# Fitting a helical minibinder to a YbjN domain

How can a small helical protein grip a surface that mixes oily, aromatic and charged side chains? The site on this YbjN domain-containing protein from Acidithiobacillaceae is a patch of β-strands bordered by loops, and a binder must cover its nonpolar parts without stranding its polar groups. All structures and binding outcomes here come from computation, not from measurement.

Target sequence: MNHVEVVEKLFMELEWEAKMLPDYPVMTCALQVPNGTLDIFCHVHADRERILFYLRPQNLDITANKRLAVAEFVTRANYGLSLGNFELDMEDGEINFKTILQAPEAVLSTALLRPYLLLGVETINHYLPGLDKVLAGQETPAAAIKALETGTAVH

Starting binder, 67 residues: MKKLNLPEEKKDIVRRFAGYLKIQSKEFGEKGKTDEKRLDFFLENSGSYEDALNLLSEMMKEAEEEN

This is the structural model for those sequences.
């Protein structure tokens, strides 16, 4: 199976309703998680033997006056992650979580690909409550991260 | 937004791809930047889900090729 076929098979195995563009190798679906709704994108760069997952919280563009606080939040969240990272565009406030797999067609499988999607989903879901508190002005970025990484919700 | 000839589920799919095109256009620099006005005009006037997806595919290809 080529890279596109493995990605299509992955989404079928997960039973997630996903759509591929007609003549460009990008697939998308929406996923409900405990702490929000995610837009998921999978982009296949077959010539690079590369698959990218972008996970973005729906309807969450960071306003200019919140971007420095969110930049600190995501910088702290990213430190120590084993796979993937948050990205914040300082110009327009777009935020996402990105994972990347680079693998030859001969070794690619849904089993190899699956953790790059599911760990990303778990990670973004874990950090969303802290991001929401920072955006609401209820927590500093440092306090919000400390609460999330010690397993205690902060009020 | 004006009523498009699309069910809400399909409008959501089109909006998701448009958001992704914006992400990818930033990685391709100025040449890859999405003209949001042109995309919005087309989506409001396309009348067809397939036409909207084909436009998005073409805009993705153009953004990539100009890089």
């Amino acid at each position: 199976m080529n890279h596109v076929e493995v990605v299509e098979k992955l989404f079928m195995e997960l039973e997630w309703e996903a759509k591929m563009l007609p003549d460009y190798p990008v697939m998308t679906c929406a996923l409900q998680v405990p702490n929000g709704t995610l837009d998921i994108f999978c982009h296949v760069h077959a010539d690079r033997e590369r698959i990218l997952f972008y996970l973005r919280p729906q309807n969450l563009d960071i306003t200019a006056n919140k971007r420095l606080a969110v930049a600190e939040f995501v910088t702290r969240a990213n430190y120590g992650l084993s796979l993937g990272n948050f990205e914040l565009d300082m110009e327009d406030g777009e935020i996402n979580f990105k994972t990347i797999l680079q693998a030859p067609e001969a070794v690619l499988s849904t089993a190899l690909l699956r953790p790059y999607l599911l760990l990303g989903v778990e990670t973004i879901n874990h950090y969303l409550p802290g991001l929401d508190k920072v955006l609401a002005g209820q927590e500093t970025p440092a306090a919000a991260i400390k609460a999330l990484e010690t397993g205690t919700a902060v009020h | 937004m004006k009523k498009l000839n699309l069910p809400e589920e399909k409008k959501d799919i089109v909006r998701r791809f448009a958001g992704y095109l914006k992400i990818q256009s930033k990685e391709f620099g100025e040449k890859g930047k999405t003209d949001e006005k042109r995309l919005d005009f087309f989506l409001e006037n396309s009348g067809s889900y397939e036409d909207a997806l084909n436009l998005l595919s073409e805009m993705m290809k153009e953004a990539e090729e100009e890089n």

Mutations are always in the binder. Each variant is made from the running best, initially the starting binder, and compared with it.

## Helices 1 and 4 at the strands and loop

Variant 1. Binder E9 lies near the like-charged target E17, and binder M60 rests on target L21 and Y24. What happens with E9K and M60V?

Result: Predicted binding is much weaker, and the binder cannot be placed reliably. Lysine should relieve the repulsion, but the shorter valine may fail to reach the target loop. Neither mutation is kept.

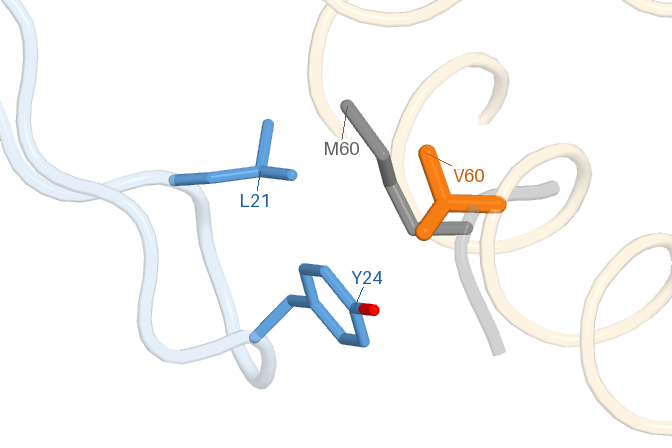
M60V beside target L21 and Y24, with the old side chain gray, the new one orange and target residues blue. Only one of the repeated predictions is pictured each time, with dashes for its possible hydrogen bonds; the text follows the consensus of the predictions, so the two can differ.

Variant 2. Binder R16 hydrogen-bonds to target T28 and lies across C29, A30, D39 and F41, while binder Q24 only grazes target H43. How do R16Q and Q24I fare?

Result: The pair is predicted to destabilize the complex severely and is dropped. No dependable binding mode emerges. Glutamine lacks arginine's reach and charge, a plausible cause, though Q24I may contribute.

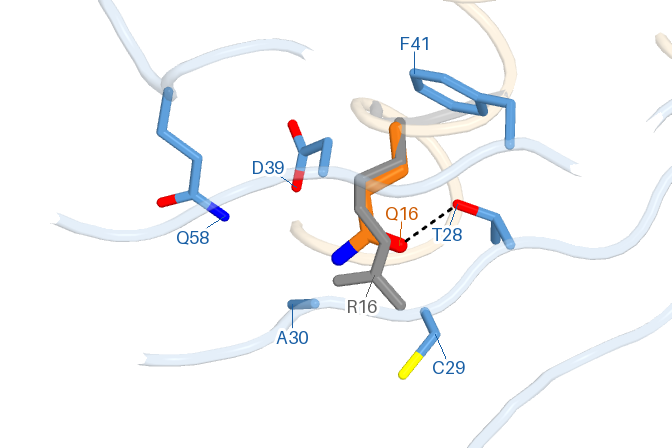
R16Q with target T28, C29, A30, D39 and F41.

Variant 3. Binder S57 brushes target L21, P22 and Y24, and binder E64 hydrogen-bonds to that tyrosine. What follows from S57T and E64D?

Result: These conservative mutations are predicted to be highly damaging, leaving the binder's position uncertain, and are discarded. Threonine's extra methyl might crowd the loop, and both new residues favor helices less than those they replace.

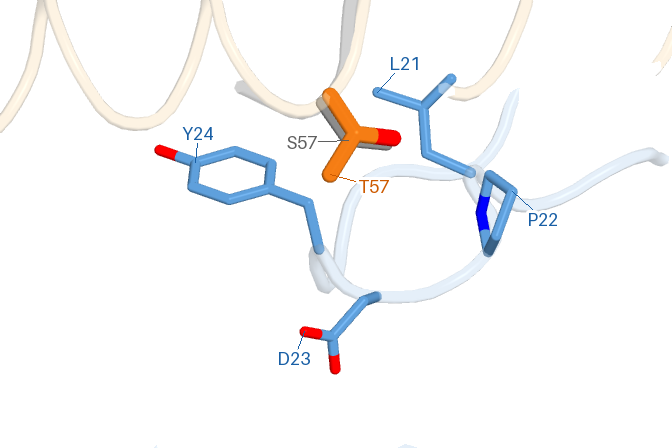
S57T near target L21, P22, D23 and Y24.

Variant 4. Binder E9 still sits near target E17, and binder R16 spans the strands from target T28 to F41. What do E9Y and R16V do?

Result: Predicted binding is far weaker, so the starting binder stays. Y9 finds no lasting partner. V16 touches target T28, D39 and F41 but cannot hydrogen-bond through its side chain, which probably matters here. The binder also shifts, and its K26 loses a salt bridge to target D89.

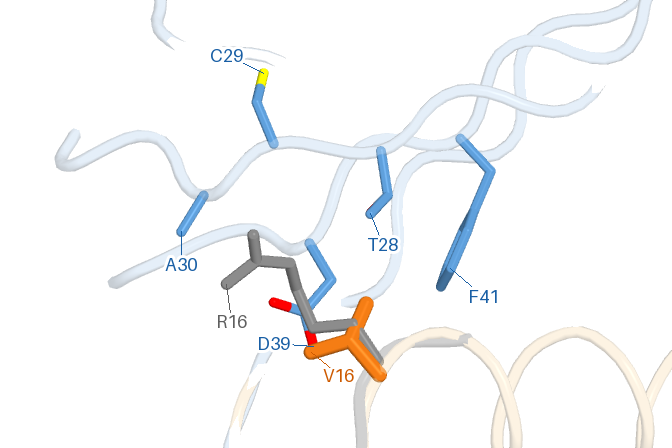
R16V over target T28, C29, A30, D39 and F41.

## Helix 1 across the sheet

Variant 5. Binder G19 makes no consistent target contact, and binder K22 forms a salt bridge with target D92. What is the effect of G19F and K22R?

Result: The pair is predicted to stabilize the complex and becomes the running best. F19 lies against target F41, R56 and E94, while R22 pairs with target D89 and D92 and touches E94. The binder shifts, and its D12 gains a salt bridge to target K19. The ring plausibly fills empty space, and replacing glycine should steady the helix, although the two mutations are not separated here.

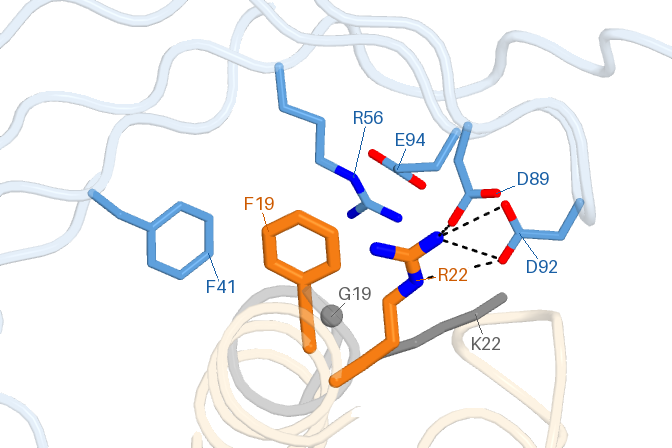
G19F and K22R with target F41, R56, D89, D92 and E94.

Variant 6. Binder R16 now forms a salt bridge with target D39, hydrogen-bonds to T28 and the C29 backbone, and touches F41, though it lies near the positive K19. Binder E64 hydrogen-bonds to target Y24. How do R16D and E64M compare?

Result: They are predicted to be very damaging and are not kept. D16 retains only target F41, and M64 just skims target Y24, H43 and H45. Both give up polar bonds, and a short acid probably suits the neighborhood of target D39 poorly.

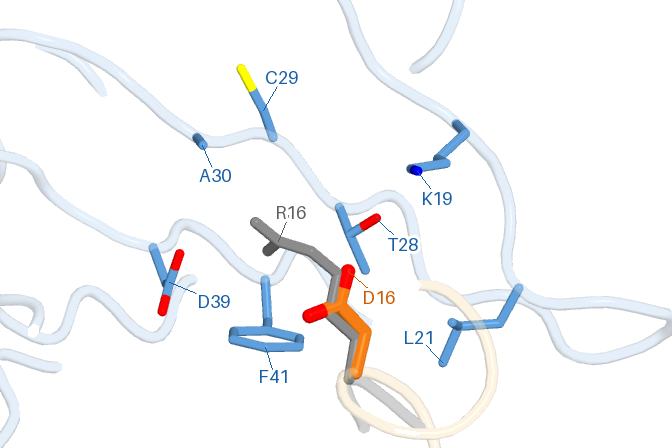
R16D among target K19, T28, C29, D39 and F41.

Variant 7. Beside binder R16, with its bonds to the target strands, binder F17 leans on target L21 and Y24. What comes of R16L and F17P?

Result: Predicted binding is much weaker, with no trustworthy arrangement of the complex, and the running best stands. Leucine cannot supply arginine's polar bonds, and proline breaks a helix's backbone hydrogen bonding. Either could be enough.

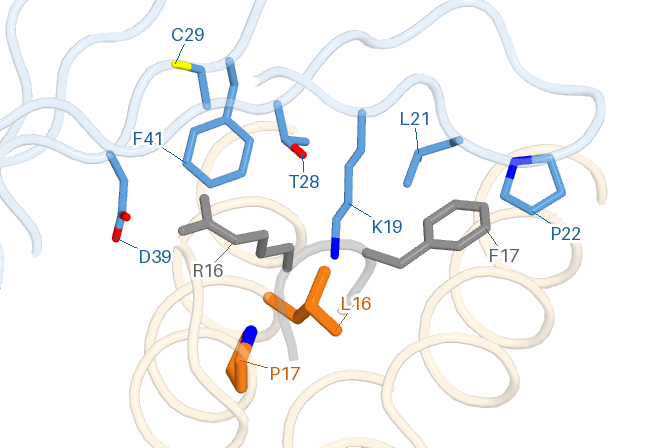
R16L and F17P with target K19, L21, T28, D39 and F41.

Variant 8. Binder F17 touches target L21 and Y24, and binder E64 both contacts and hydrogen-bonds to Y24. What if F17P is combined with E64D?

Result: This variant is predicted to destabilize the complex greatly and is set aside. The binder moves, and P17 makes only glancing contact with target F41. D64 preserves both interactions with target Y24, so suspicion falls mainly on trading the ring for proline.

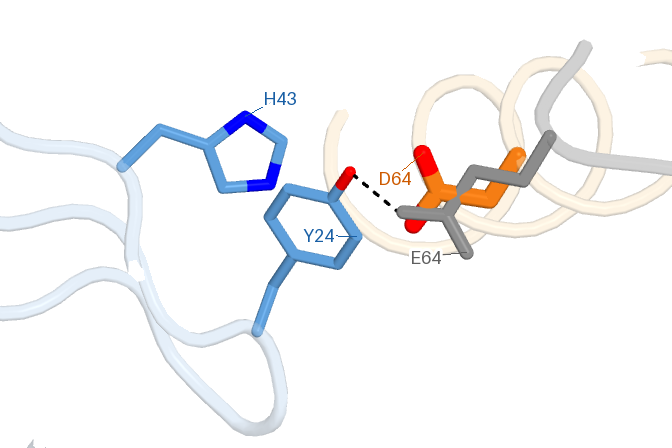
E64D next to target Y24 and H43.

Variant 9. Binder F17 meets the target loop at L21 and Y24. Binder Y20 nestles among target Y24, V26, F41, H43 and Y54, hydrogen-bonding to H43. How does the complex respond to F17Y and Y20H?

Result: Predicted binding is weaker, and the pair is rejected. Y17 hydrogen-bonds to the target backbone at K19, L21 and V26, but the smaller H20 loses target Y24 and the bond to H43. The new bonds may do little more than replace bonds to water, leaving those losses uncompensated.

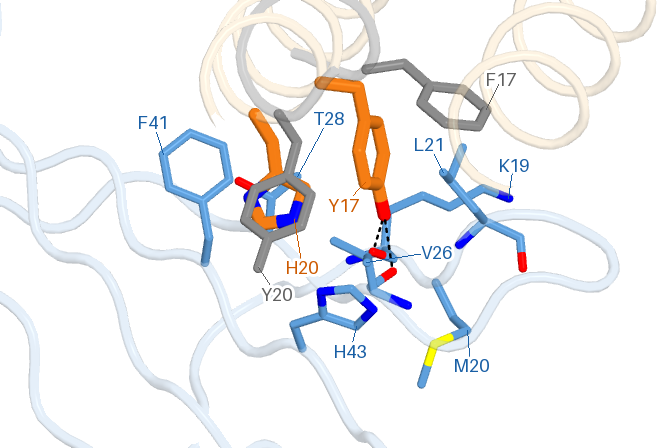
F17Y and Y20H with target K19, L21, V26, F41 and H43.

Variant 10. Binder I13 touches target K19 and P22, while binder R22 pairs with target D89 and D92. What do I13T and R22K change?

Result: They are predicted to be tolerated, with binding about the same, so the running best is unchanged. T13 hydrogen-bonds to target K19 and still touches P22, and K22 keeps the salt bridge to target D92. The bridge to D89 seems dispensable, which hints that G19F matters more than K22R in variant 5.

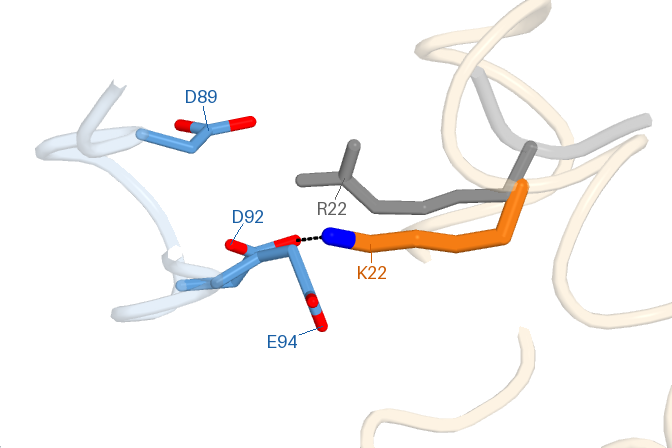
R22K facing target D89, D92 and E94.

Variant 11. Binder F19 covers target F41, R56 and E94, and the binder's terminal N67 scarcely reaches target R48. What happens with F19L and N67D?

Result: The pair is predicted to be severely damaging and is dropped, with the binder's placement unresolved. Because position 67 is peripheral, the likelier cause is leucine, which offers no flat face to the target's ring and arginine.

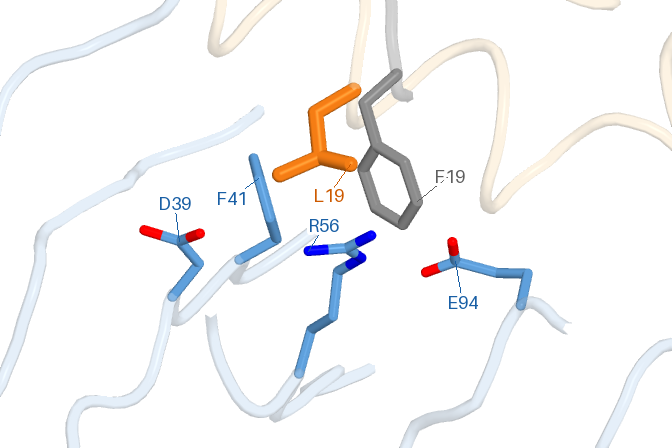
F19L against target D39, F41, R56 and E94.

## The loop and the aromatic patch

Variant 12. On binder helix 4, L53 contacts target P22 and M60 contacts target Y24. How do L53T and M60F fare?

Result: Predicted binding is far weaker, and no reliable complex appears. Threonine may remove nonpolar support for the target loop and weaken the helix, but this pair cannot show what either mutation does alone. The running best holds.

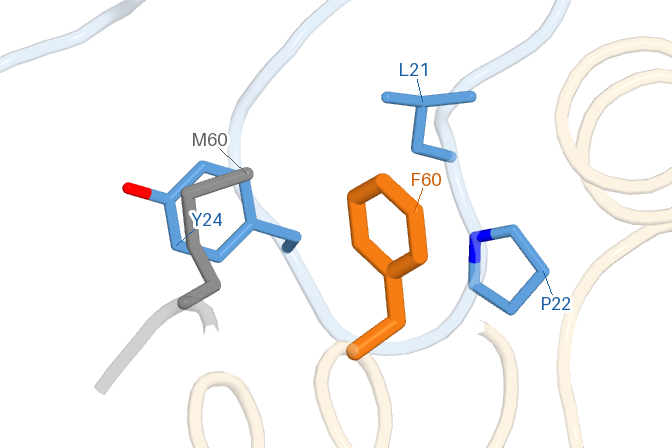
M60F, laid onto the earlier design's pose, with target L21, P22 and Y24.

Variant 13. Binder R22 forms salt bridges with target D89 and D92, and binder I23 sits against target Y54. What follows from R22Y and I23L?

Result: They are predicted to destabilize the complex sharply and are discarded. The binder has no well-defined position. Tyrosine removes the positive charge that arginine and lysine both offer this acidic patch, and leucine's different branching may also fit poorly.

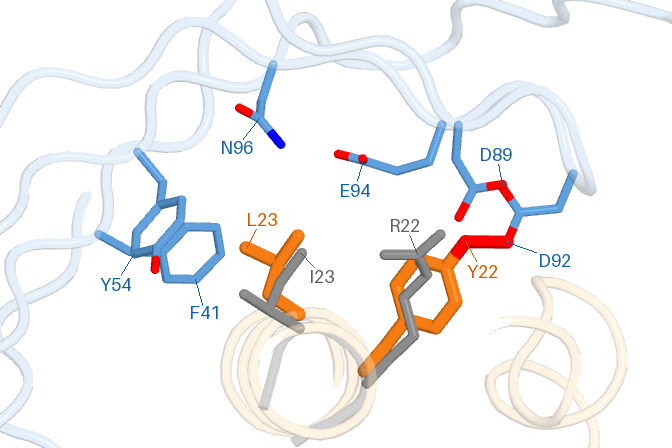
R22Y and I23L near target Y54, D89, D92 and E94.

Variant 14. Binder F19 and Y20 flank target F41, with F19 reaching target R56 and E94, and Y20 reaching V26, H43 and Y54. What is the effect of F19T and Y20A?

Result: Predicted binding is much weaker, without a credible docking arrangement, and neither mutation is kept. Removing both rings probably leaves the middle of the sheet uncovered.

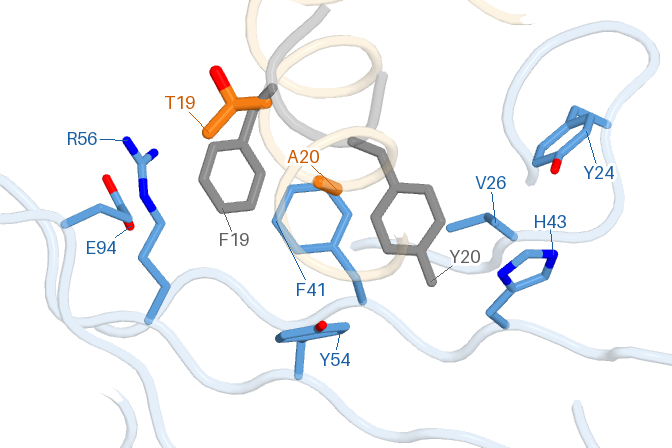
F19T and Y20A, laid onto the earlier design's pose, with target V26, F41, H43, Y54, R56 and E94.

Variant 15. Binder I13 contacts target K19 and P22, and binder F19 lies on target F41, R56 and E94. How do I13E and F19Q compare?

Result: The pair is predicted to destabilize the complex and is not carried forward. The binder shifts, with E13 touching only target K19. Q19 contacts target R56 and hydrogen-bonds to E94 but leaves F41, suggesting that a polar bond is a poor exchange for aromatic packing here.

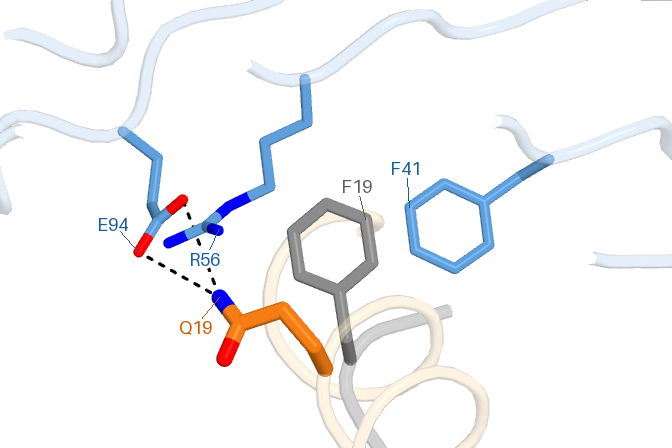
F19Q with target F41, R56 and E94.

Variant 16. Binder S57 now has no persistent target contact, and binder M60 touches target Y24. What do S57A and M60F do?

Result: They are predicted to be highly advantageous, and this variant becomes the running best. F60 lies against both target L21 and Y24, while A57 lightly meets L21, P22 and Y24. As the binder shifts, its R16 trades the salt bridge with target D39 for packing against D39 and A30. A broad ring beside a small, helix-favoring alanine plausibly fits the loop closely. Since M60F also appears in variant 12, any benefit from it seems to depend on keeping L53, adding A57, or both.

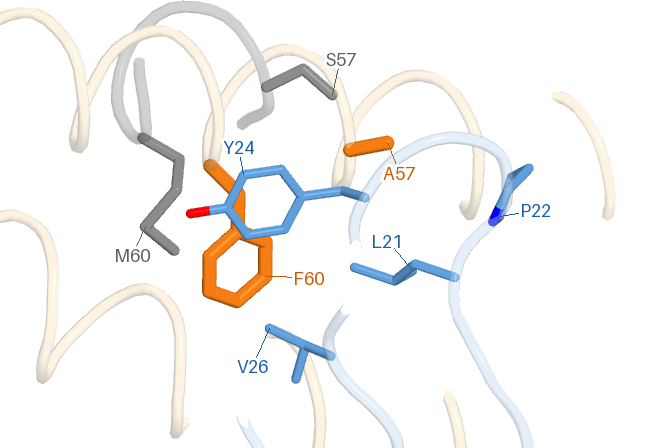
S57A and M60F at target L21, P22, Y24 and V26.

## The interface center and its rim

Variant 17. Binder R16 hydrogen-bonds to target T28 and stretches over C29, A30, D39 and F41. Binder F17 now contacts target K19, L21, V26, M27 and T28. What comes of R16Q and F17M?

Result: Predicted binding is far weaker, so the running best stays. In the shifted complex, Q16 keeps only target F41, and M17 touches just target L21 and P22. Both withdraw from the strand carrying target T28, which probably explains the loss.

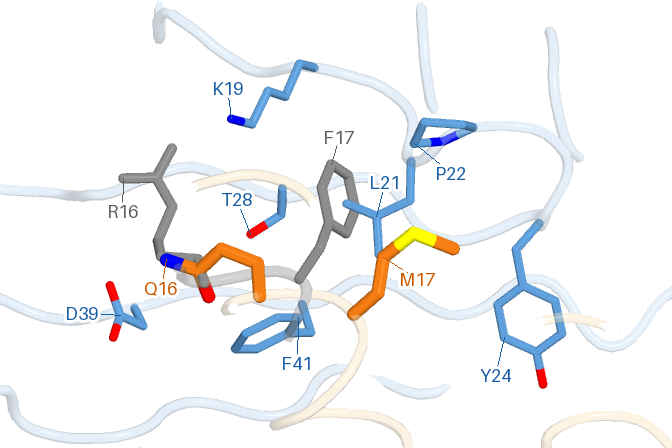
R16Q and F17M with target L21, P22, T28, D39 and F41.

Variant 18. Binder F19 touches target F41, Y54, R56 and E94, and binder R22 pairs with target D92. What happens with F19Y and R22K?

Result: Both together are predicted to be tolerated, without a clear gain, and are not adopted. Y19 adds a hydrogen bond to target N96, though it and binder I23 lose contact with target Y54. K22 keeps the salt bridge. Preserving a ring and a positive charge appears sufficient.

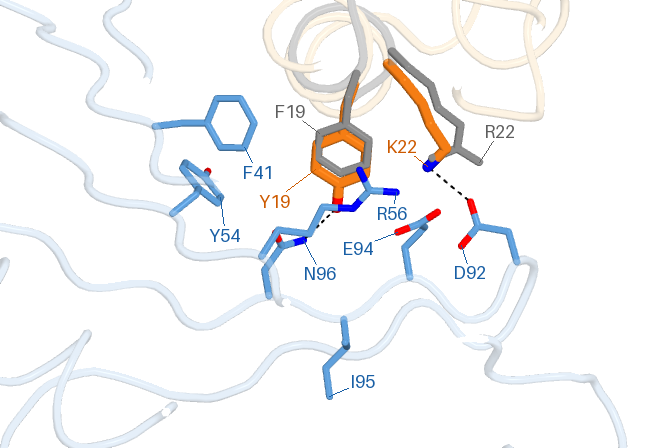
F19Y and R22K with target F41, R56, D92, E94 and N96.

Variant 19. Binder Q24 is only just in contact with target H43, and binder K61 lies along target D23 and Y24. How do Q24N and K61H fare?

Result: The pair is predicted to be very damaging and is rejected, as no convincing complex forms. Histidine may lack the reach and charge to suit target D23, but these modest contacts do not readily explain so large a loss.

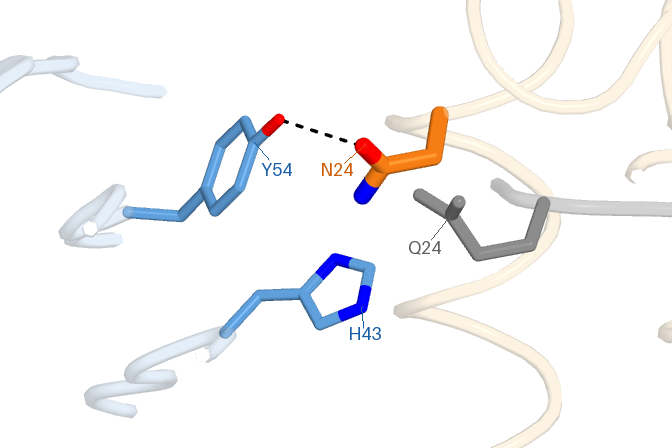
Q24N beside target H43 and Y54.

## What this target wants

The best design overall is variant 16, carrying G19F, K22R, S57A and M60F. Its predicted binding is much stronger than the starting binder's, and its interface is modelled with confidence.

Final binder: MKKLNLPEEKKDIVRRFAFYLRIQSKEFGEKGKTDEKRLDFFLENSGSYEDALNLLAEMFKEAEEEN

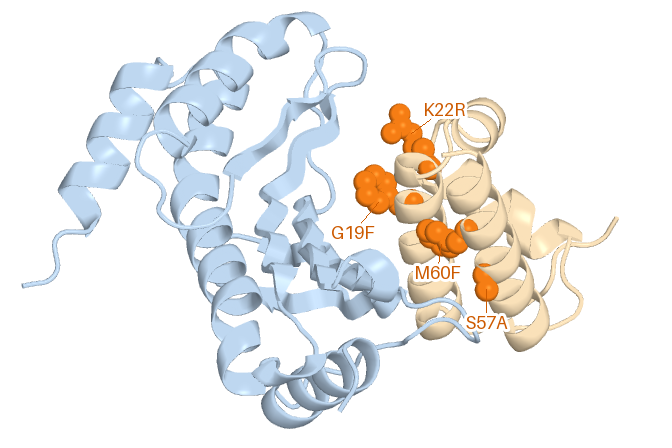
The final complex, with the target pale blue, the binder pale orange and side chains that differ from the start as orange spheres.

Because the mutations come in pairs, preferences at single positions are inferences. On binder helix 1, the predictions favor arginine at 16, reaching across target T28, D39 and F41, followed by phenylalanine at 17 against target L21 and V26. They favor phenylalanine or tyrosine at 19 over target F41 and R56, and tyrosine at 20 beside target H43 and Y54. Binder position 22 appears to need a positive charge, arginine or lysine, for target D92, while position 13 accepts isoleucine or threonine.

On binder helix 4, the predictions favor a nonpolar cradle for the target loop from L21 to Y24, made of L53, a small A57 and an aromatic F60. Binder K61 and E64 complete the contact with target D23 and Y24.

The predictions argue against shortening binder R16, putting proline in helix 1, shrinking the rings at 17, 19 and 20, or placing β-branched residues at 53, 57 and 60. Across this site, they favor close packing over extra hydrogen bonds gained at its expense.